Substitutions in a nanobody against a DUF5063 domain-containing protein

The target is a DUF5063 domain-containing protein from Terriglobia: MEKKEDVWEFEKLEQQLHSFLDEMSELSRKKPNDPVNKFKLKFVNTTLDKLNRLLADYRPFEDFQQFDVDTLPSNSDVVLILAQYIAAGHRFRTDNTAEDDEDNWCWIVRGKTSDLIAGDPDAFKYSSEKNK

The starting nanobody, numbered sequentially along its chain, is: QVKLQESGGGLVQPGGSLRLSCASSVPVSSLQFTGWYRQAPGKQRELVAGISNGGSTIYADSVKGRFTISRDDAKNTVFLQMNSLTTEDTAVYYCNALKKGEGGTVAYWGQGTQVTVSS

This is the structural model for those sequences.
Amino acid sequence: MEKKEDVWEFEKLEQQLHSFLDEMSELSRKKPNDPVNKFKLKFVNTTLDKLNRLLADYRPFEDFQQFDVDTLPSNSDVVLILAQYIAAGHRFRTDNTAEDDEDNWCWIVRGKTSDLIAGDPDAFKYSSEKNK
Amino acid sequence: QVKLQESGGGLVQPGGSLRLSCASSVPVSSLQFTGWYRQAPGKQRELVAGISNGGSTIYADSVKGRFTISRDDAKNTVFLQMNSLTTEDTAVYYCNALKKGEGGTVAYWGQGTQVTVSS
Repeated sequence: MEKKEDVWEFEKLEQQLHSFLDEMSELSRKKPNDPVNKFKLKFVNTTLDKLNRLLADYRPFEDFQQFDVDTLPSNSDVVLILAQYIAAGHRFRTDNTAEDDEDNWCWIVRGKTSDLIAGDPDAFKYSSEKNK
Repeated sequence: QVKLQESGGGLVQPGGSLRLSCASSVPVSSLQFTGWYRQAPGKQRELVAGISNGGSTIYADSVKGRFTISRDDAKNTVFLQMNSLTTEDTAVYYCNALKKGEGGTVAYWGQGTQVTVSS
């Protein structure tokens, strides 16, 4: 990351991504084959567009920019894509944070550990045998 | 907490087949997404196949038509059938799952199973 504002943007977009996945997963469970609501998809697309720019080489797809709002995907299809952005965001956080001398996980900005508290990247995984 | 255990890896000749299993400690129907990732030496972990809680599937282009992901809710297991294997499929294969937690979506990973395709 090149500046502290990018950290704040990523944290915001990550929270939006998790919220979308939670909501879309309920729809996918109840009505998996129904087309996603077009209005809701436009908001999802805004978040994904910003994530693609911020994630850069970490983005999960080279050719995907956003969903086509005129040929609506199913609720279940949207869950698949959101899941890949969750995984990409996790890789991005893992590679861009480090533990400081006081056991705080901090964001790396301009190649240096910053004062921006990130939280342990493994806390976003839970249940990995590599973590035990 | 969700525990995932992979099995079914091993050594196989090119053109051969393997079936990977991922057993879940919770009902697989309660997982938002389940998938298989792989990591070859010196490469980044990449998606191989995934299946949503609604049954939609996604595949990496390199495995389409050769690999099939499926879910068996009665066995709490997700499978990856791998056919027409090549040396390029050699990697550690990881099971992944997403589940709603109290603070948002939580990702879980298995420890991995080695697949080696060699003559």

All structures and outcomes here are computed predictions that have not been checked by measurement.

1. F33N/S52K/T57I/K100N is predicted to impair binding severely, so the starting design remains the current lead. In the lead, binder Phe33 rests against target Leu80 and Ala83, binder Ser52 hydrogen-bonds to target Ser76, and binder Lys100 forms a salt bridge with target Asp22. The variant cannot be placed reliably, and the loss could reflect disruption of any of these.

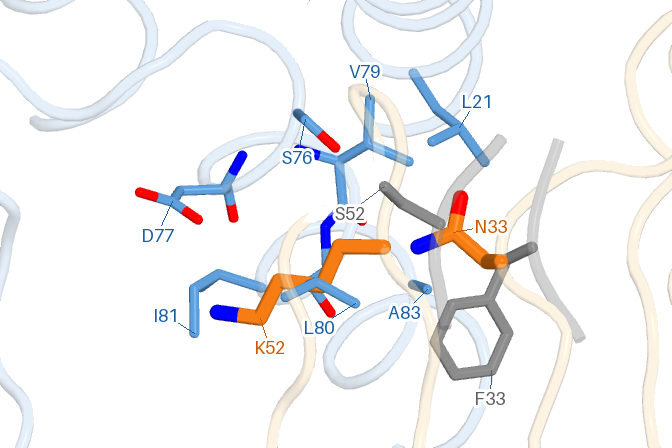
S52K and F33N on the lead's pose near target Ser76, Leu80 and Ala83, with old side chains gray, new ones orange and target residues blue. These views use one predicted model apiece and draw its polar contacts as dashes; the text goes by what most predictions agree on, which may be fewer bonds.

2. With K100N/Y108M, predicted affinity is lower than the current lead's. Binder Asn100, shorter than lysine and uncharged, gives up the salt bridge and hardly reaches target Asp22. Binder Met108 finds no stable partner, whereas the tyrosine lies against target Tyr126. Either loss may matter.

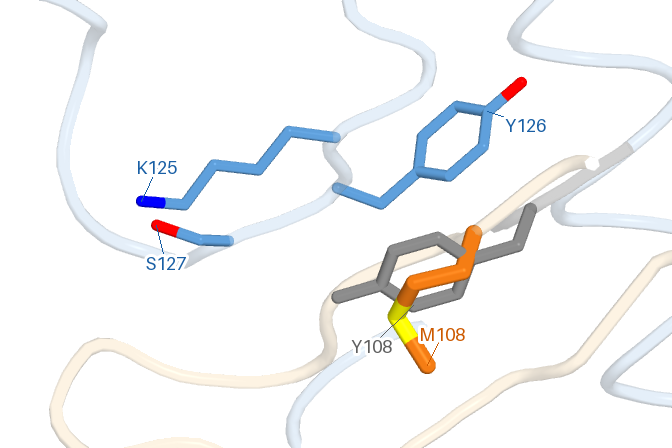
Y108M beside target Lys125, Tyr126 and Ser127.

3. S52R/V106T comes out far behind in the prediction, with no dependable binding arrangement. The lead's Val106 only grazes target Phe124, while its Ser52 fits against target Val79 and Leu80 as well as bonding to Ser76. A long, charged arginine in that small site is the likelier cause.

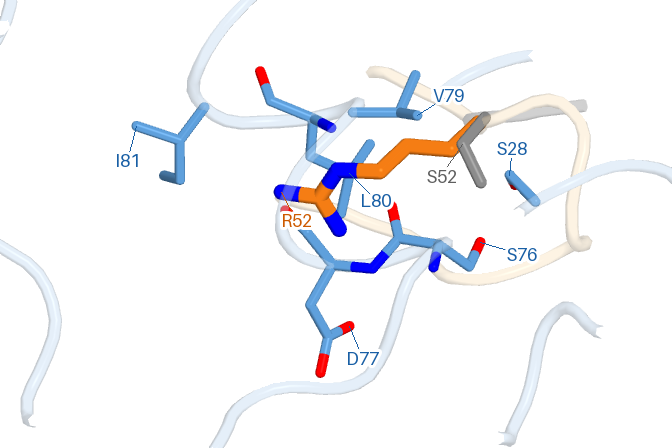
S52R on the lead's pose, near target Ser76, Val79 and Leu80.

4. S52A/T57F/I58V/Y108L brings a large predicted loss and leaves the complex uncertain. Alanine is small enough for binder position 52 but lacks the hydroxyl that bonds to target Ser76. Valine shortens binder residue 58, which sits against target Phe61 and Leu80. Removing atoms may therefore be costly too, although the accompanying substitutions could contribute.

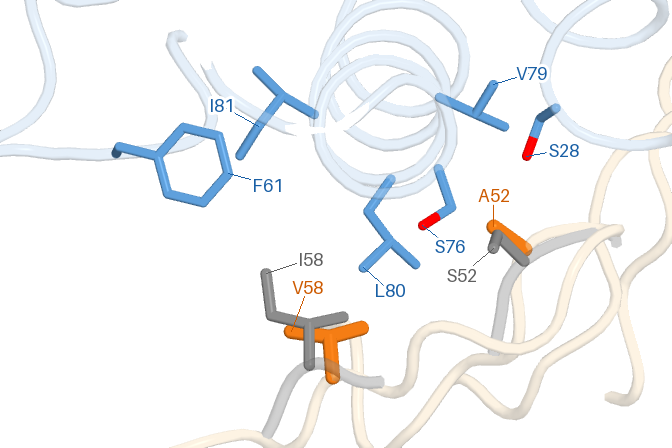
S52A and I58V with target Phe61, Ser76 and Leu80.

5. I51M/N53S/S56K/T57Q is predicted to be very damaging. In the current lead's CDR2, the second binding loop, Asn53 hydrogen-bonds to target Ser28 and the backbone of Ser25, while binder Ser56 bonds to target Ser76 and Asp77. The variant has no convincing placement. Hydrogen bonds need precise distances, so changing side-chain lengths plausibly breaks this network.

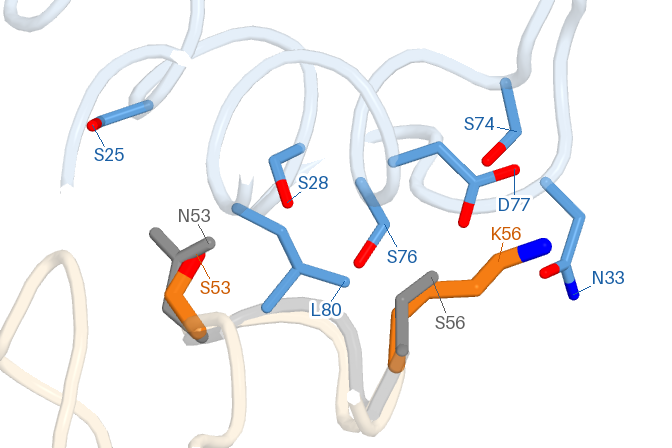
S56K and N53S on the lead's pose, near target Ser25, Ser28, Ser76 and Asp77.

6. Predicted affinity is much lower for N53Y/G55Q, whose contacts cannot be trusted. A bulky ring replaces the binder amide that bonds to target Ser25 and Ser28, and binder Gly55 acquires a side chain close to target Ser76. Crowding or a distorted turn could explain the result.

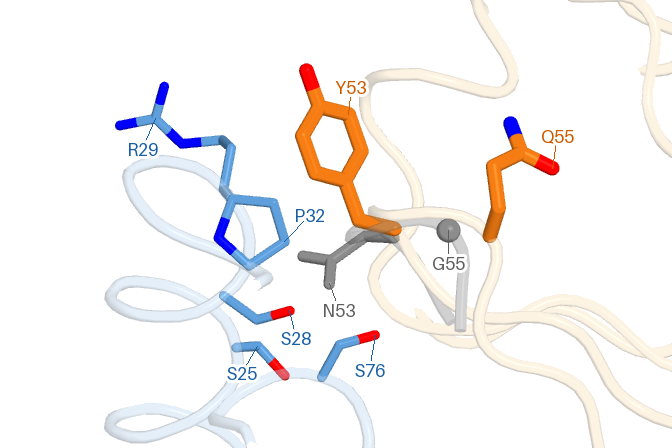
N53Y and G55Q with target Ser25, Ser28 and Ser76.

7. S52I/Y108F falls far behind the current lead in the prediction and yields no reliable complex. Phenylalanine retains the ring that meets target Tyr126, making it the milder change. Isoleucine might seem suited to target Val79 and Leu80, but it adds bulk and cannot reproduce serine's hydrogen bond, which probably matters more.

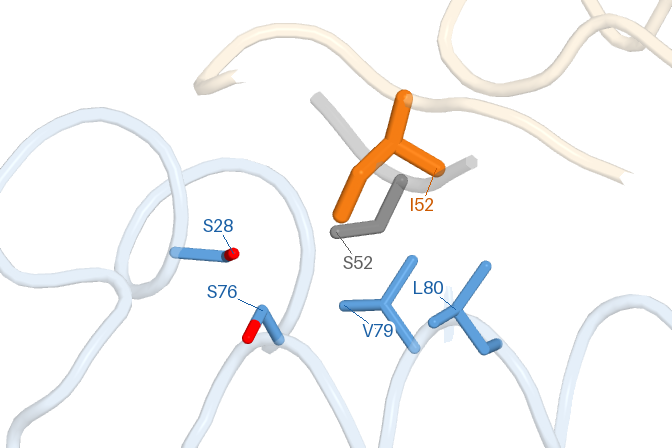
S52I among target Ser28, Ser76, Val79 and Leu80.

8. F33H/I51Y/G54I/L98I is predicted to impair binding greatly. The lead's Gly54 bonds through its backbone to target Ser28, and its Phe33 and Leu98 together cover target Leu80, Ala83 and Ile86. The substitutions could disturb both the turn and this nonpolar packing, but the variant's position is too uncertain to tell.

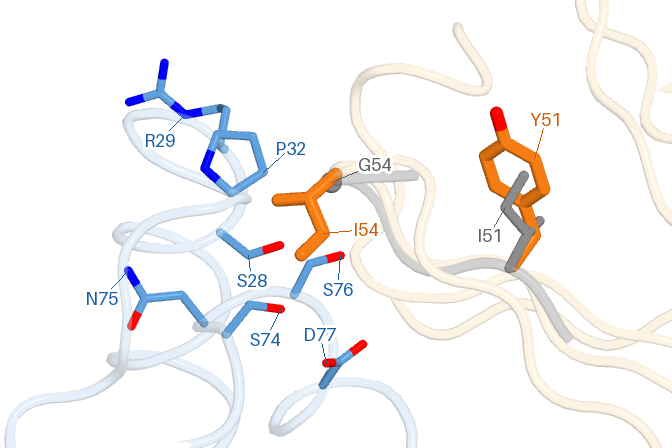
G54I and I51Y on the lead's pose, near target Ser28, Pro32 and Ser76.

9. Q32I/N53D gives a large predicted loss, without a credible bound structure. Isoleucine cannot make the hydrogen bond from binder Gln32 to target Ser25. Aspartate keeps the shape of binder Asn53 but adds a negative charge and removes its side-chain hydrogen-bond donor, which the target backbone at Ser25 may need.

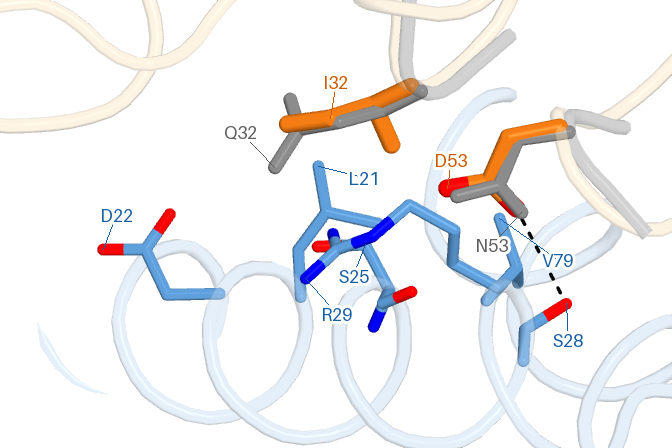
Q32I and N53D with target Leu21, Ser25 and Ser28.

10. S56R/V106P is predicted to be strongly damaging, and the model cannot settle on a placement. Arginine could in principle pair with target Asp77, but it may be too long to preserve the close bonds of binder Ser56, as with lysine in round 5. Proline could also constrain the CDR3 loop unfavorably.

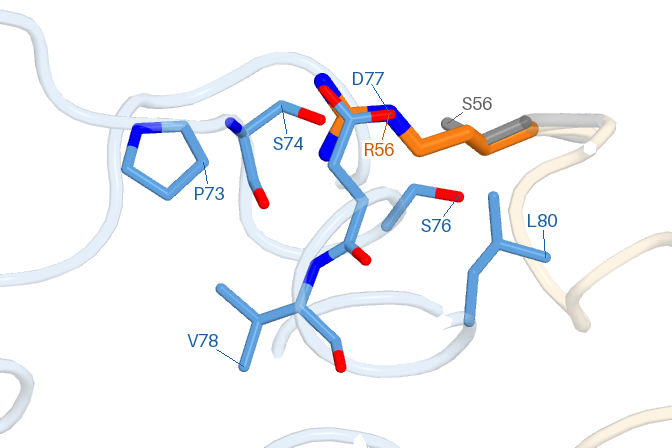
S56R on the lead's pose, near target Ser76, Asp77 and Leu80.

11. For G54S/T57S, predicted affinity is far lower and the binding geometry is unclear. Binder Thr57 only brushes target Leu80 in the lead, so suspicion falls on binder Gly54. Glycine allows backbone angles that other residues resist, and the bond to target Ser28 may depend on them.

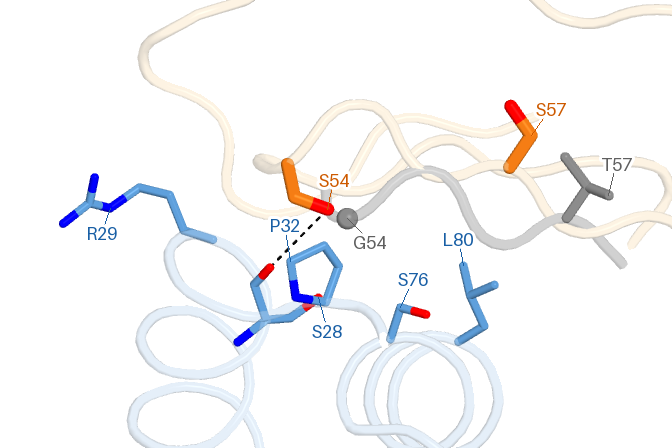
G54S and T57S with target Ser28, Ser76 and Leu80.

12. F33Y/T105I is predicted to improve binding and becomes the current lead. Binder Tyr33 keeps the ring against target Leu80 and Ala83 and adds a hydrogen bond to Gln84. Binder Ile105 retains the backbone bond to target His18, while its packing shifts from His18 and Leu21 to Leu21 and Asp22. Meanwhile, binder Gln32 loses its contact with target Leu21 and its bond to Ser25. The added hydroxyl, the larger nonpolar side chain or both apparently outweigh that cost.

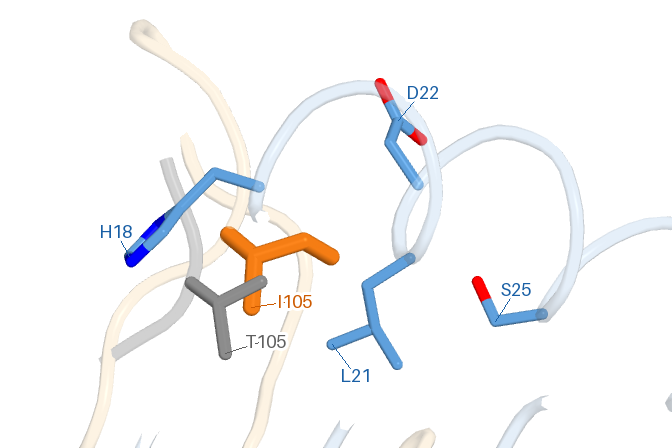
T105I with target His18, Leu21 and Asp22.

13. Q32I/I58L/V106L/A107L comes out ahead in the prediction, and all these substitutions join the current lead. Binder Ile32 restores contact with target Leu21, binder Leu58 reaches target Gln84 while keeping Phe61 and Leu80, and binder Leu107 meets target His90. Binder Leu106 has no lasting contact. CDR2 also gains hydrogen bonds to target Ser76 and Asp77. Broader packing may explain the gain, though no single substitution can be credited. The presence of Q32I here points toward N53D as the problem in round 9, albeit in a different background.

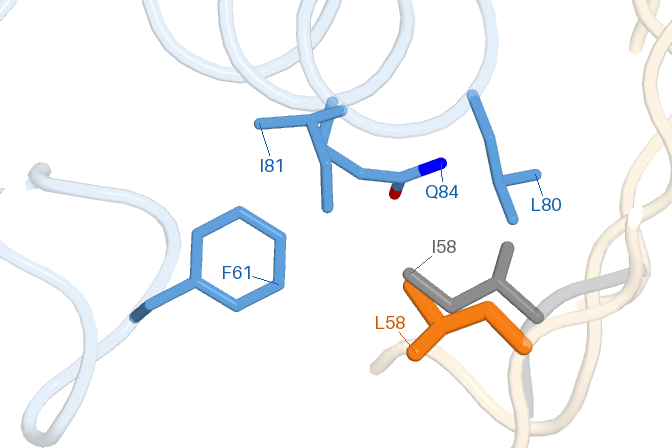
I58L with target Phe61, Leu80 and Gln84.

14. I51P/S52L/K100Y/L107I produces a large predicted loss against the new lead, with no trustworthy complex. It removes both the binder hydroxyl that bonds to target Ser76 and the charge that pairs with target Asp22. Proline may additionally distort the start of CDR2.

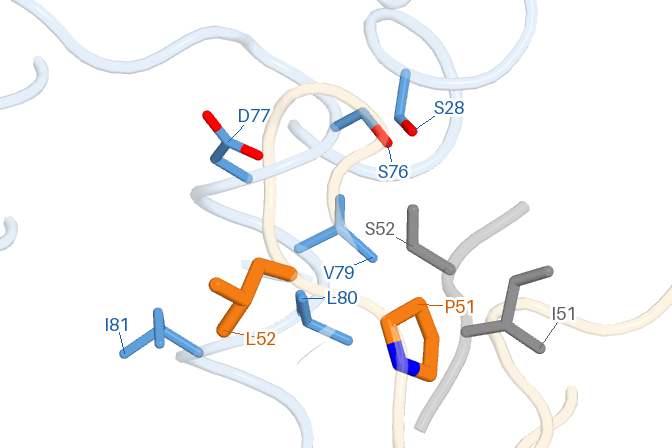
S52L and I51P on the lead's pose, near target Ser76, Val79 and Leu80.

15. Y33Q/I105V is predicted to impair binding. Binder Gln33 still touches target Ala83 but loses tyrosine's contact with Leu80 and bond to Gln84. Binder Val105 keeps target Leu21 and Asp22, with a backbone bond to His18 in place of packing. Elsewhere, binder Ser52 leaves target Val79 and binder Asn53 meets target Arg29. Losing the ring is a plausible cause, though it is not isolated.

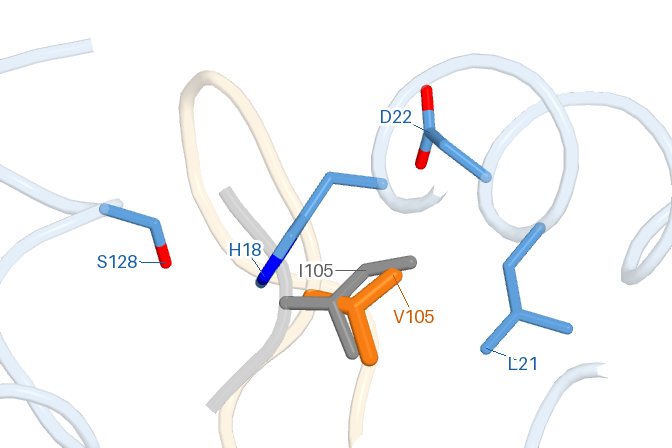
I105V with target His18, Leu21 and Asp22.

16. I32W/T57M is predicted to be tolerated, with essentially no change, and the current lead is kept. Binder Trp32 stays against target Ser25 and trades Leu21 for Glu26, while binder Met57, like threonine, only skims target Leu80. Position 32 seems to have room for a large ring without clearly benefiting.

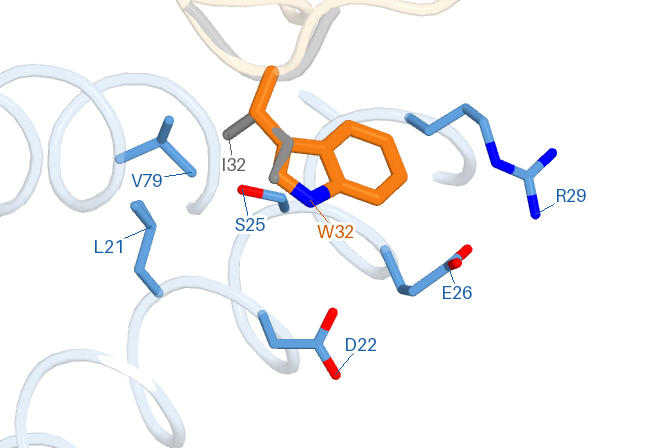
I32W with target Leu21, Ser25 and Glu26.

The best design is the lead from round 13, carrying Q32I/F33Y/I58L/T105I/V106L/A107L, and it is far ahead of the start in the prediction: QVKLQESGGGLVQPGGSLRLSCASSVPVSSLIYTGWYRQAPGKQRELVAGISNGGSTLYADSVKGRFTISRDDAKNTVFLQMNSLTTEDTAVYYCNALKKGEGGILLYWGQGTQVTVSS

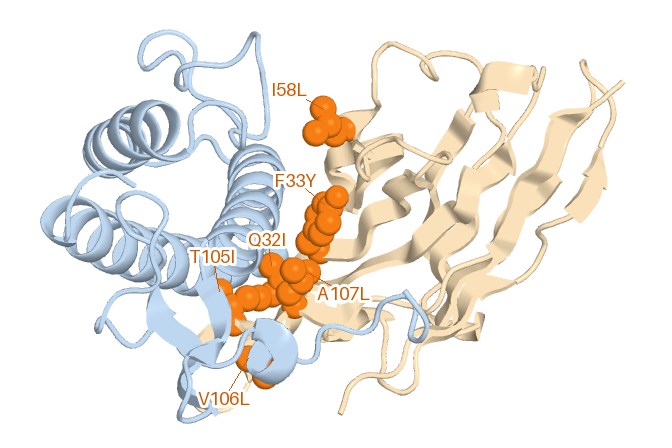
The final complex, with the target pale blue, the binder pale orange and side chains that differ from the start as orange spheres.

Against this target, the predictions favor a compact, polar CDR2. Binder Ser52, Asn53, Gly54, Gly55 and Ser56 form a hydrogen-bond network with target Ser25, Ser28, Ser76 and Asp77. Every variant that alters this stretch shows a large predicted loss, although each also carries another substitution. Added bulk, added charge and lost hydrogen-bonding groups are all best avoided here.

Around that loop, the predictions favor nonpolar packing with well-placed polar groups. Binder position 33 suits an aromatic ring over target Leu80 and Ala83, with tyrosine also bonding to Gln84. Leucines suit binder position 58 against target Phe61 and Leu80, position 98 against target Ala83 and Ile86, and position 107 against target His90. Binder Ile32 and Ile105 cover target Leu21, with position 32 appearing open to variation. Finally, the predictions favor keeping binder Lys100 opposite target Asp22, since every variant without that positive charge comes out behind. These preferences are all inferred from combined substitutions, so the contribution of any one side chain remains uncertain.